# Side-chain swaps in a minibinder against HPPK

An arginine on a strand near the target's C terminus stood out at this site, offering both a positive charge and a long stem to pack against. Beside it lay a largely nonpolar patch of helix and loop, edged with charged residues. The target was the gammaproteobacterial 2-amino-4-hydroxy-6-hydroxymethyldihydropteridine pyrophosphokinase (HPPK), an enzyme of folate synthesis.

Target sequence: MPEAFIGLGSNLCGESEGVYKDPKMQIQQAIKKIGGHSKINILAVSSLYQTGAIGPGDQPDYVNAAVKIETSLGAQGLLEALQLIENQQGRIRVERWGARTLDLDILVYDQLIENTQHLTLPHPRAHERAFVLAPLMDLKPDLVIPDHGKVIDLLANCSMQGIVRLNN

Starting minibinder, 81 residues: MEEEFEKAAEFFKSEKKEEEAVNIGIKLAEKYGENEETAYEALRIAEKVGSQIKNKKLWAELLINALFFYIKAREKRKRQQ

The predicted pose of the binder on its target:
Amino acid sequence: MPEAFIGLGSNLCGESEGVYKDPKMQIQQAIKKIGGHSKINILAVSSLYQTGAIGPGDQPDYVNAAVKIETSLGAQGLLEALQLIENQQGRIRVERWGARTLDLDILVYDQLIENTQHLTLPHPRAHERAFVLAPLMDLKPDLVIPDHGKVIDLLANCSMQGIVRLNN
Amino acid sequence: MEEEFEKAAEFFKSEKKEEEAVNIGIKLAEKYGENEETAYEALRIAEKVGSQIKNKKLWAELLINALFFYIKAREKRKRQQ
């Protein structure tokens, strides 16, 4: 059964309405929906990573995580399942302050290399983004991103400025 | 350095010993983490020796800590230059 690594990202929404303050809740809810799919099993969940944490005059925070799954879905079917979850959660929050509610990406699907109009595997930028690589380290430190190398080596060359690993 | 990590790895035969081995390994990585070169060496030793850990979540915990010590030391050196 294929294994895949899914990247999750969510932005902190504005405080004035109080309903969507916590991107951690958005990510946790998305993980629950992913694991609820009949053809998807969650194998591991990373720690959360927060970016943009700064002193007084805070900017909106972004939170990232990753999950390792196994699935009977093909890569395109998995993409479609993730897009449905994004739309369900994104639709609820689309009109608020231009904030992005939830991003779900296939980072790696087995060792498949794919480059179509709608699907690029591995994800084209994962190998250079510390906020993607750090959650992947939690899941499998010896994971190889096809054509780019091991996550541990890639992350060792990144800047971690402004990235904080959150306690679960 | 490597001998210290190998002694810690001797505790990985059971879940109780694996968690303690990882805690010792994290402390070793922190000990050597103040200098960029020794922090990088500690990361690579932890990767090699820690691959024997059956609980891969514990191995990941060791390595992410060792890696963050190395990155912190590297960023500190860059700011001082």
């Amino acid at each position: 059964m294929p294994e895949a690594f899914i990247g999750l990202g969510s932005n902190l929404c504005g405080e004035s309405e109080g309903v969507y303050k916590d991107p951690k809740m958005q990510i946790q809810q998305a993980i629950k929906k992913i694991g609820g799919h009949s053809k998807i099993n969650i194998l591991a969940v990373s720690s959360l990573y927060q970016t943009g944490a700064i002193g007084p005059g805070d900017q909106p925070d972004y939170v990232n995580a990753a999950v390792k799954i196994e699935t009977s879905l093909g890569a395109q079917g998995l993409l479609e399942a993730l897009q449905l979850i994004e739309n369900q959660q994104g639709r609820i929050r689309v009109e608020r302050w231009g904030a992005r509610t939830l991003d779900l990406d296939i980072l790696v699907y087995d060792q498949l290399i794919e480059n179509t109009q709608h699907l690029t595997l591995p994800h084209p930028r994962a190998h250079e983004r510390a906020f993607v690589l750090a959650p992947l380290m939690d899941l499998k430190p010896d994971l190889v991103i096809p054509d780019h190398g091991k996550v541990i080596d890639l992350l060792a060359n990144c800047s971690m400025q402004g990235i904080v690993r959150l306690n679960n | 350095m490597e001998e210290e990590f190998e002694k810690a790895a001797e505790f990985f035969k059971s879940e109780k010993k694996e968690e303690e081995a990882v805690n010792i390994g994290i402390k070793l990585a922190e000990k050597y983490g103040e200098n960029e070169e020794t922090a990088y060496e500690a990361l690579r030793i932890a990767e090699k020796v820690g691959s024997q850990i059956k609980n891969k979540k514990l191995w990941a915990e060791l390595l992410i800590n060792a890696l963050f010590f190395y990155i912190k030391a590297r960023e500190k050196r860059k700011r001082q230059q």

All structures and binding outcomes here were computed predictions, not laboratory measurements.

The binder laid its fourth helix across the patch, reaching that arginine, Arg165, while its third helix added salt bridges. Each candidate was made from the working design, the best so far, and compared with it. Swapped residues always belong to the binder.

## Phe68 to Tyr and Tyr70 to Leu

On helix 4, Phe68 rested against target Met160 and Arg165, and Tyr70 against target Ala156. Swapping them for Tyr and Leu was predicted to weaken binding. The candidate had no reliable pose, and either the added hydroxyl or the lost ring could have been responsible.

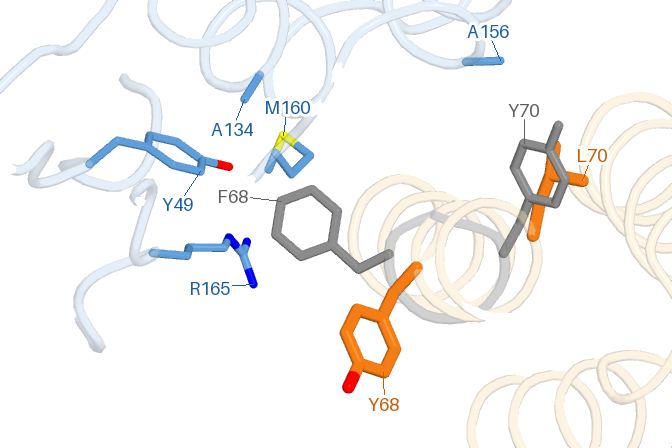
Phe68 to Tyr and Tyr70 to Leu, with old side chains gray, new ones orange, and target residues including Ala156, Met160 and Arg165 blue. These views use one predicted model apiece and draw its polar contacts as dashes; the text goes by what most predictions agree on, which may be fewer bonds.

## Tyr70 to Ile

Tyr70 alone was changed to Ile at its contact with target Ala156. Predicted affinity fell, and the binder's placement became uncertain. A short, branched side chain may have been a poor substitute for the broad ring.

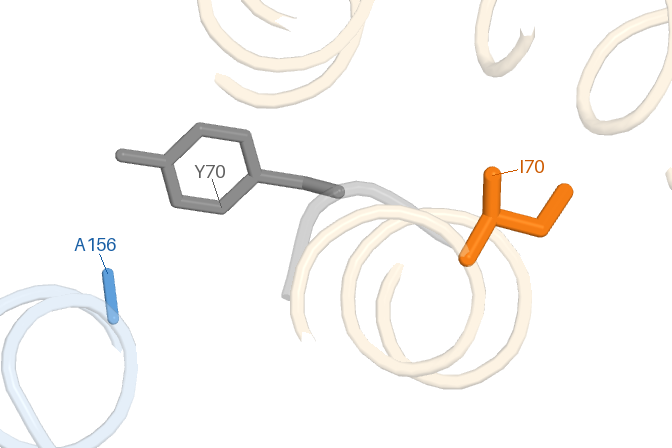
Tyr70 to Ile beside target Ala156, overlaid on the working design's pose.

## Ile64 to Leu and Ile71 to Asn

Ile64, lying against target Met137 and Arg165, became Leu, while Ile71, against target Met160, became Asn. This candidate came out far behind in the prediction, without a dependable pose. An amide probably suited the methionine poorly, although the altered shape at 64 may also have mattered.

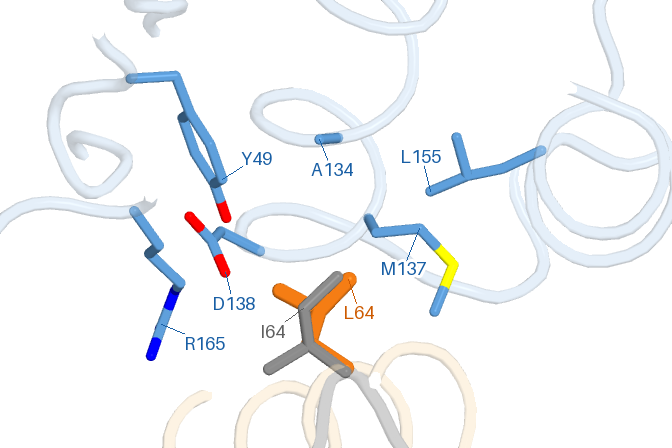
Ile64 to Leu near target Met137 and Arg165, overlaid on the working design's pose.

## Asn65 to Asp

Asn65 on helix 4 had no consistent target contact. Replacing it with Asp was expected to reduce affinity greatly, and no clear binding mode emerged. The contacts did not explain this loss.

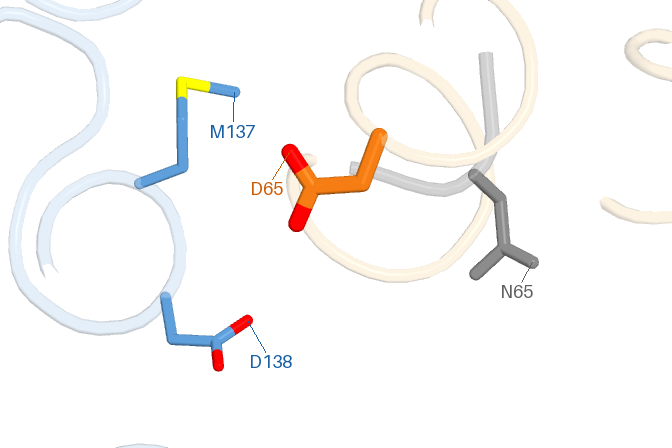
Asn65 to Asp with target Met137 and Asp138, overlaid on the working design's pose.

## Leu67 to Gln and Arg74 to His

Leu67 sat on target Leu155 and Ala156. Arg74 hydrogen-bonded to the target backbone at Ala156 and Cys158 and leaned on Asn157. With Gln and His in their places, predicted affinity fell steeply and the pose was unresolved. Gln brought polarity to a nonpolar surface and His lacked arginine's reach, so either could have contributed.

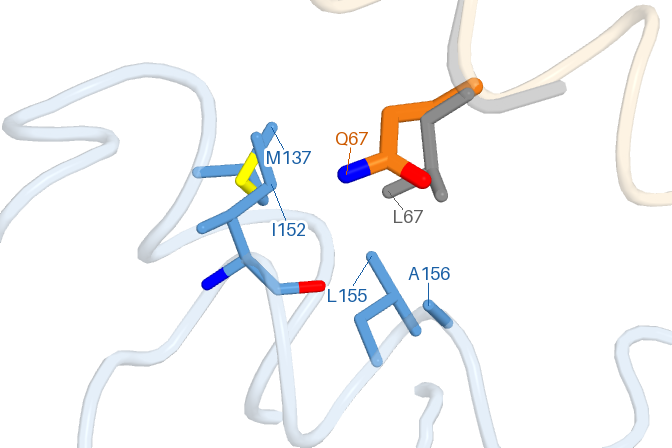
Leu67 to Gln near target Leu155 and Ala156, overlaid on the working design's pose.

## Trp59 to Lys

Trp59, early in helix 4, only grazed target Asp142. Lys here was predicted to be strongly deleterious, leaving no trustworthy pose. So light a contact hardly explained the loss; the large ring may also have supported the binder's own fold.

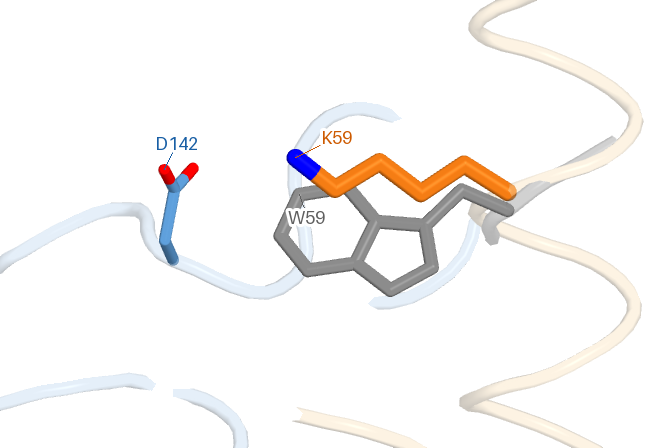
Trp59 to Lys beside target Asp142, overlaid on the working design's pose.

## Arg44 to Gln and Tyr70 to Arg

Arg44 on helix 3 formed a salt bridge with target Asp153, and Tyr70 covered target Ala156. The candidate carrying Gln and Arg came out behind in the prediction and could not be placed reliably. Loss of the charge pair, the ring or both was a plausible cause.

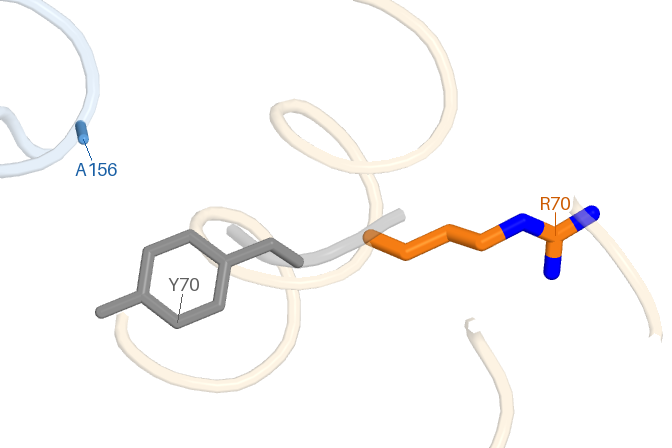
Tyr70 to Arg beside target Ala156, overlaid on the working design's pose.

## Leu67 to Phe

Leu67, on target Leu155 and Ala156, was enlarged to Phe. The swap was predicted to be neutral, so the starting sequence remained the working design. The ring kept both contacts and reached target Met137 and Met160, but binder Tyr70 lost touch with Ala156. Gain and loss may have cancelled.

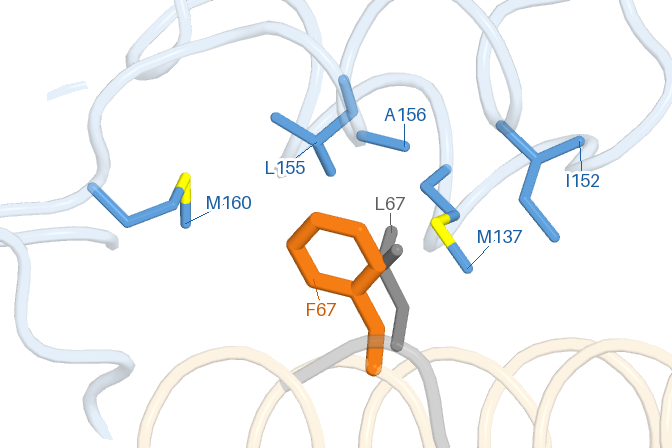
Leu67 to Phe among target Met137, Leu155, Ala156 and Met160.

## Arg44 to Lys and Ile64 to Asn

Arg44, paired with target Asp153, became Lys, and Ile64, against target Met137 and Arg165, became Asn. Together they were predicted to weaken binding severely, and the pose was uncertain. Since Lys preserved the charge, the polar residue at 64 was the likelier cause, though it was not tested alone.

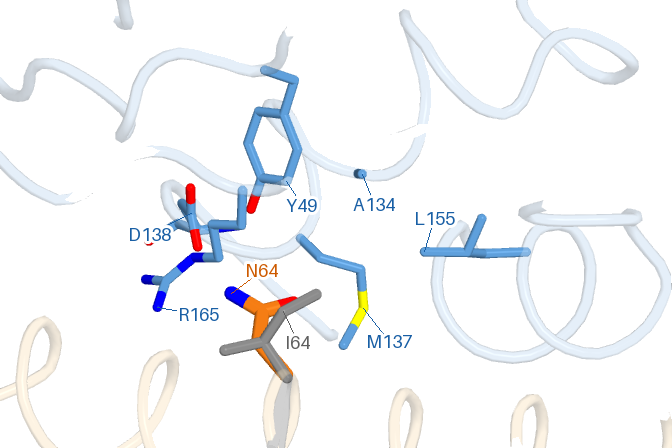
Ile64 to Asn near target Met137 and Arg165, overlaid on the working design's pose.

## Lys56 to Glu

Lys56 on helix 4 made no lasting contact with the target. Reversing its charge with Glu was expected to enhance affinity greatly, and this candidate became the working design. Glu56 touched target Pro141, while binder Leu63 lost its contact with that proline. The new carboxylate also lay near target Asp142, normally an unfavorable pairing, so the contacts did not readily explain the gain. Relief of repulsion from nearby target Lys140 was one possibility.

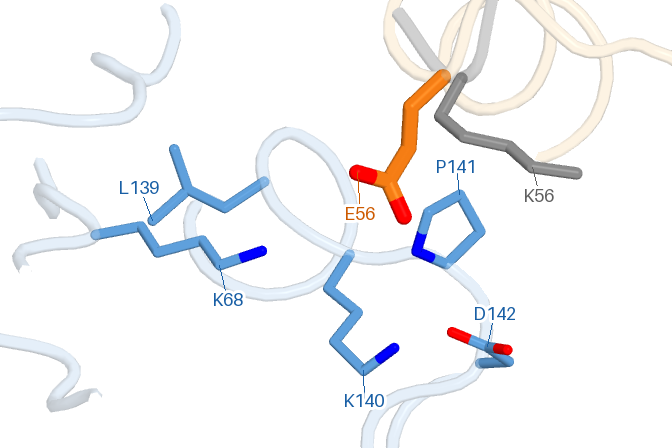
Lys56 to Glu near target Lys140, Pro141 and Asp142.

## Glu47 to Arg and Glu61 to Lys

Glu47 on helix 3 formed a salt bridge with target Lys150 and touched Ile152, while Glu61 on helix 4 paired with target Arg165. When they became Arg and Lys, predicted affinity fell sharply. No convincing pose remained, probably because attractive pairs had been turned into repulsive ones.

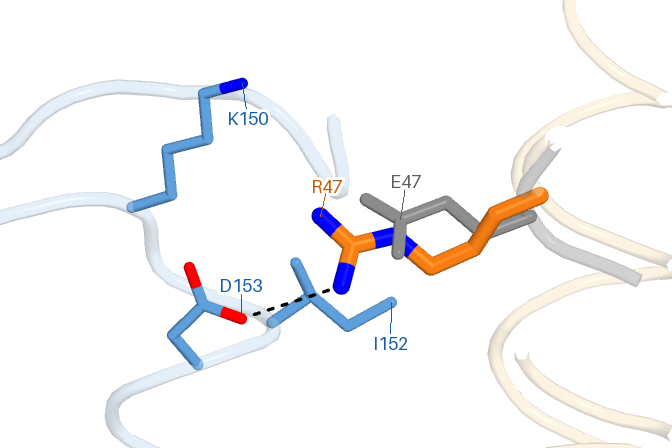
Glu47 to Arg near target Lys150, Ile152 and Asp153.

## Tyr40 to Lys and Leu67 to Val

Tyr40 on helix 3 had no stable target contact, whereas Leu67 now touched target Met137, Leu155 and Ala156. The candidate with Lys and Val came out ahead in the prediction, and both swaps joined Glu56 in the working design.

Lys40 also lacked a steady partner, and Val67 traded Met137 for target Ile152. Binder Leu63 gained contact with Ile152 too, and binder Ile71 with Ala156. The smaller valine may have let the helix settle closer, but its effect could not be separated from that of Lys40.

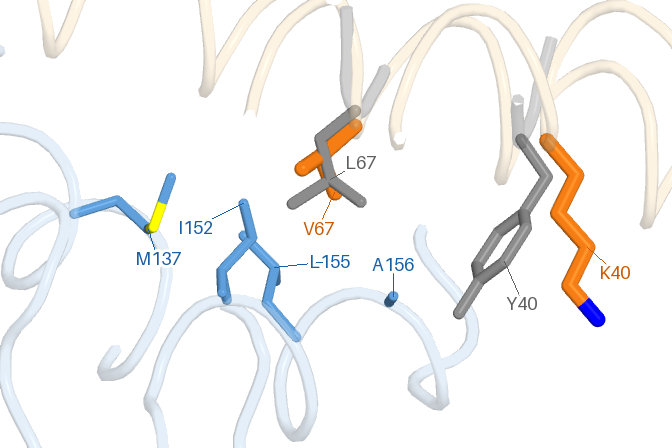
Leu67 to Val and Tyr40 to Lys, with target Met137, Ile152, Leu155 and Ala156.

## Glu47 to Asn and Ala60 to Gln

Glu47 still met target Lys150 and Ile152, close to the like charge of Asp153, and Ala60 on helix 4 sat against target Asp138. Swapping them for Asn and Gln was predicted to be highly deleterious. With no settled pose, both a lost salt bridge and crowding at 60 remained possible reasons.

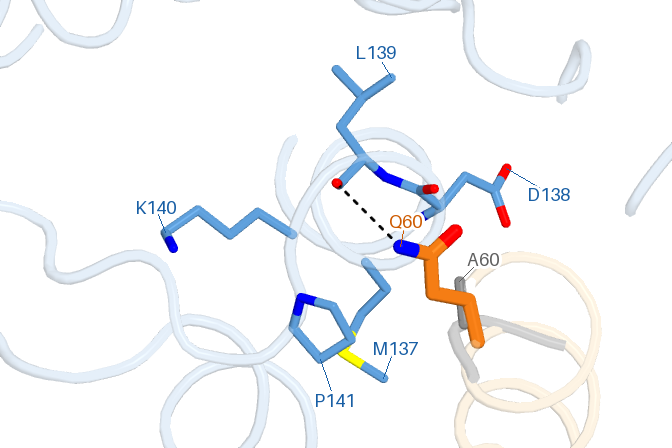
Ala60 to Gln near target Asp138 and Pro141.

## Ala60 to Lys

Ala60 alone, its methyl group against target Asp138, became Lys. Predicted affinity fell a long way, and the binder had no assured placement. Although Lys could in principle pair with Asp, there was probably too little room for a long side chain.

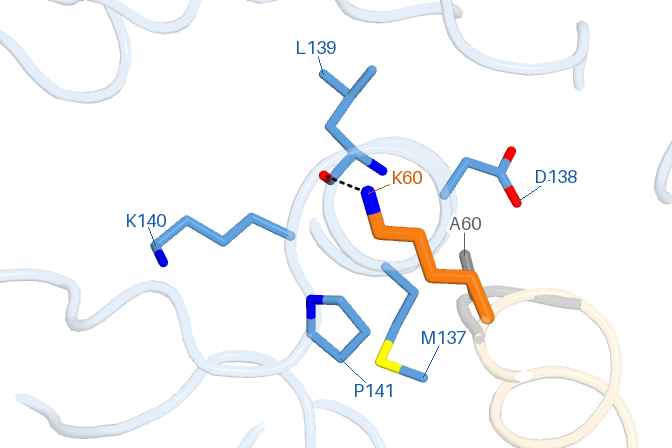
Ala60 to Lys near target Asp138 and Pro141.

## Ser14 to Asp

Ser14 lay in a binder loop without persistent target contact. Asp there was predicted to strengthen binding and was carried into the working design. It found no steady partner either, so the contacts left the gain unexplained. An effect on loop shape or overall charge was conceivable.

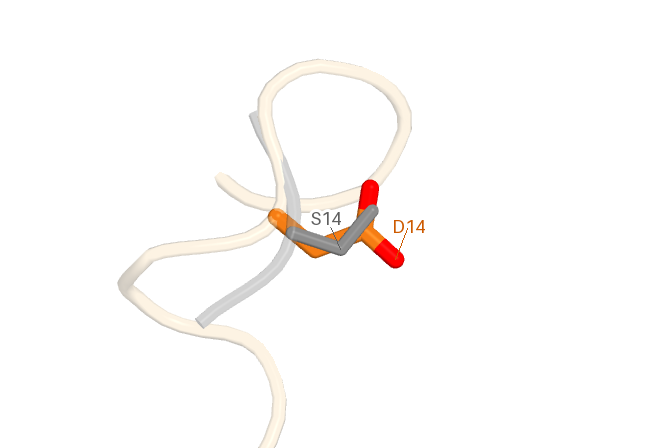
Ser14 to Asp, with no target residue near enough to be drawn.

## Trp59 to Arg and Glu61 to Lys

By now Trp59 rested on target Pro141 and Asp142, and Glu61 retained its bridge to target Arg165. Replacing them with Arg and Lys was expected to reduce affinity substantially. Arg59 merely brushed Asp142, and Lys61 had no regular partner. Binder Leu63 regained Pro141, but binder Ile64 lost Arg165. Losing the ring's packing and the hold on that arginine may both have contributed.

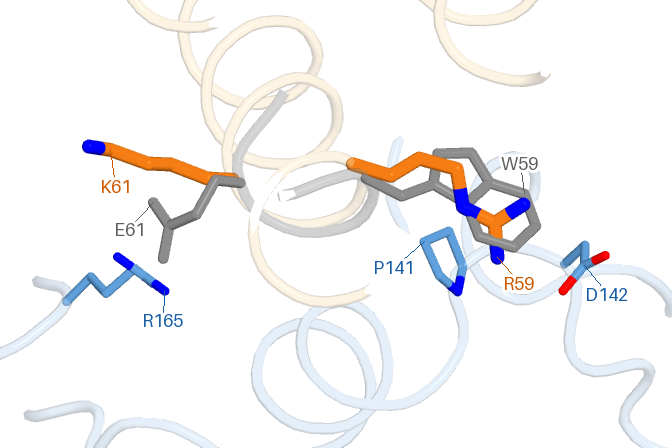
Trp59 to Arg and Glu61 to Lys, with target Pro141, Asp142 and Arg165.

## Arg74 to Leu

Arg74, hydrogen-bonded to the target backbone at Ala156 and Cys158, became Leu. The candidate came out far behind in the prediction and lacked a credible pose. The likely reason was that leucine's side chain could not donate hydrogen bonds to backbone carbonyls.

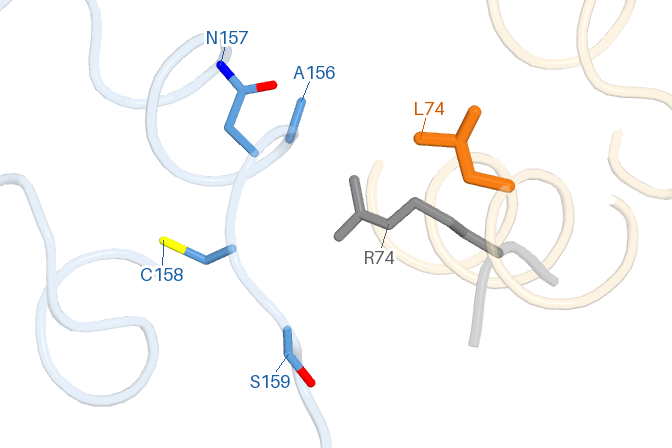
Arg74 to Leu near target Ala156, Asn157 and Cys158.

## The final design and what the target favors

The best design combined Ser14 to Asp, Tyr40 to Lys, Lys56 to Glu and Leu67 to Val. It came out far ahead of the start in the prediction, with a confidently modelled interface.

Final sequence: MEEEFEKAAEFFKDEKKEEEAVNIGIKLAEKYGENEETAKEALRIAEKVGSQIKNEKLWAELLINAVFFYIKAREKRKRQQ

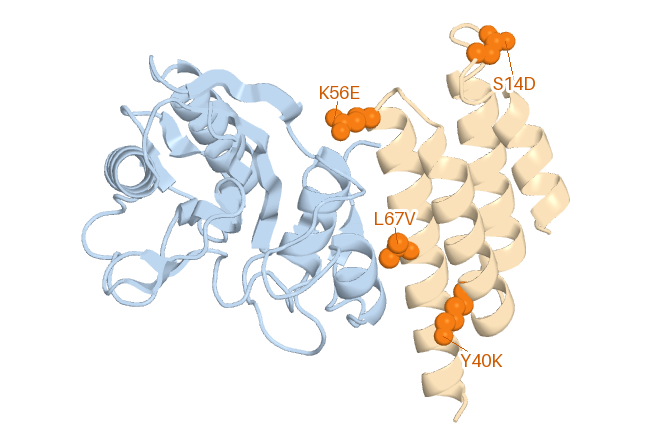
The final complex, with the target pale blue, the binder pale orange and side chains that differ from the start as orange spheres.

The predictions favored a nonpolar face on binder helix 4. Ile64 and Phe68 covered the target around Ala134 and Arg165, while Leu63, Val67 and Ile71 together covered target Ile152, Leu155, Ala156 and Met160. Position 67 accepted several hydrophobic sizes, with no predicted reward for extra bulk. Rings were preferred at 59 and 70, and a small side chain at 60.

Around this face, the predictions favored acids at binder positions 47 and 61, opposite target Lys150 and Arg165, and Arg at 74 to reach the target backbone. Binder Glu75 also hydrogen-bonded to the backbone of target Met160, but was never varied. Glu56 and Asp14 were preferred despite lying outside the final contacts.

The changes to avoid, by these predictions, were Asp at 65, long side chains at 60 and loss of Arg74 or either ring. Paired swaps also argued against polar residues at 64, 67 and 71, and against positive charges facing target Lys150 and Arg165.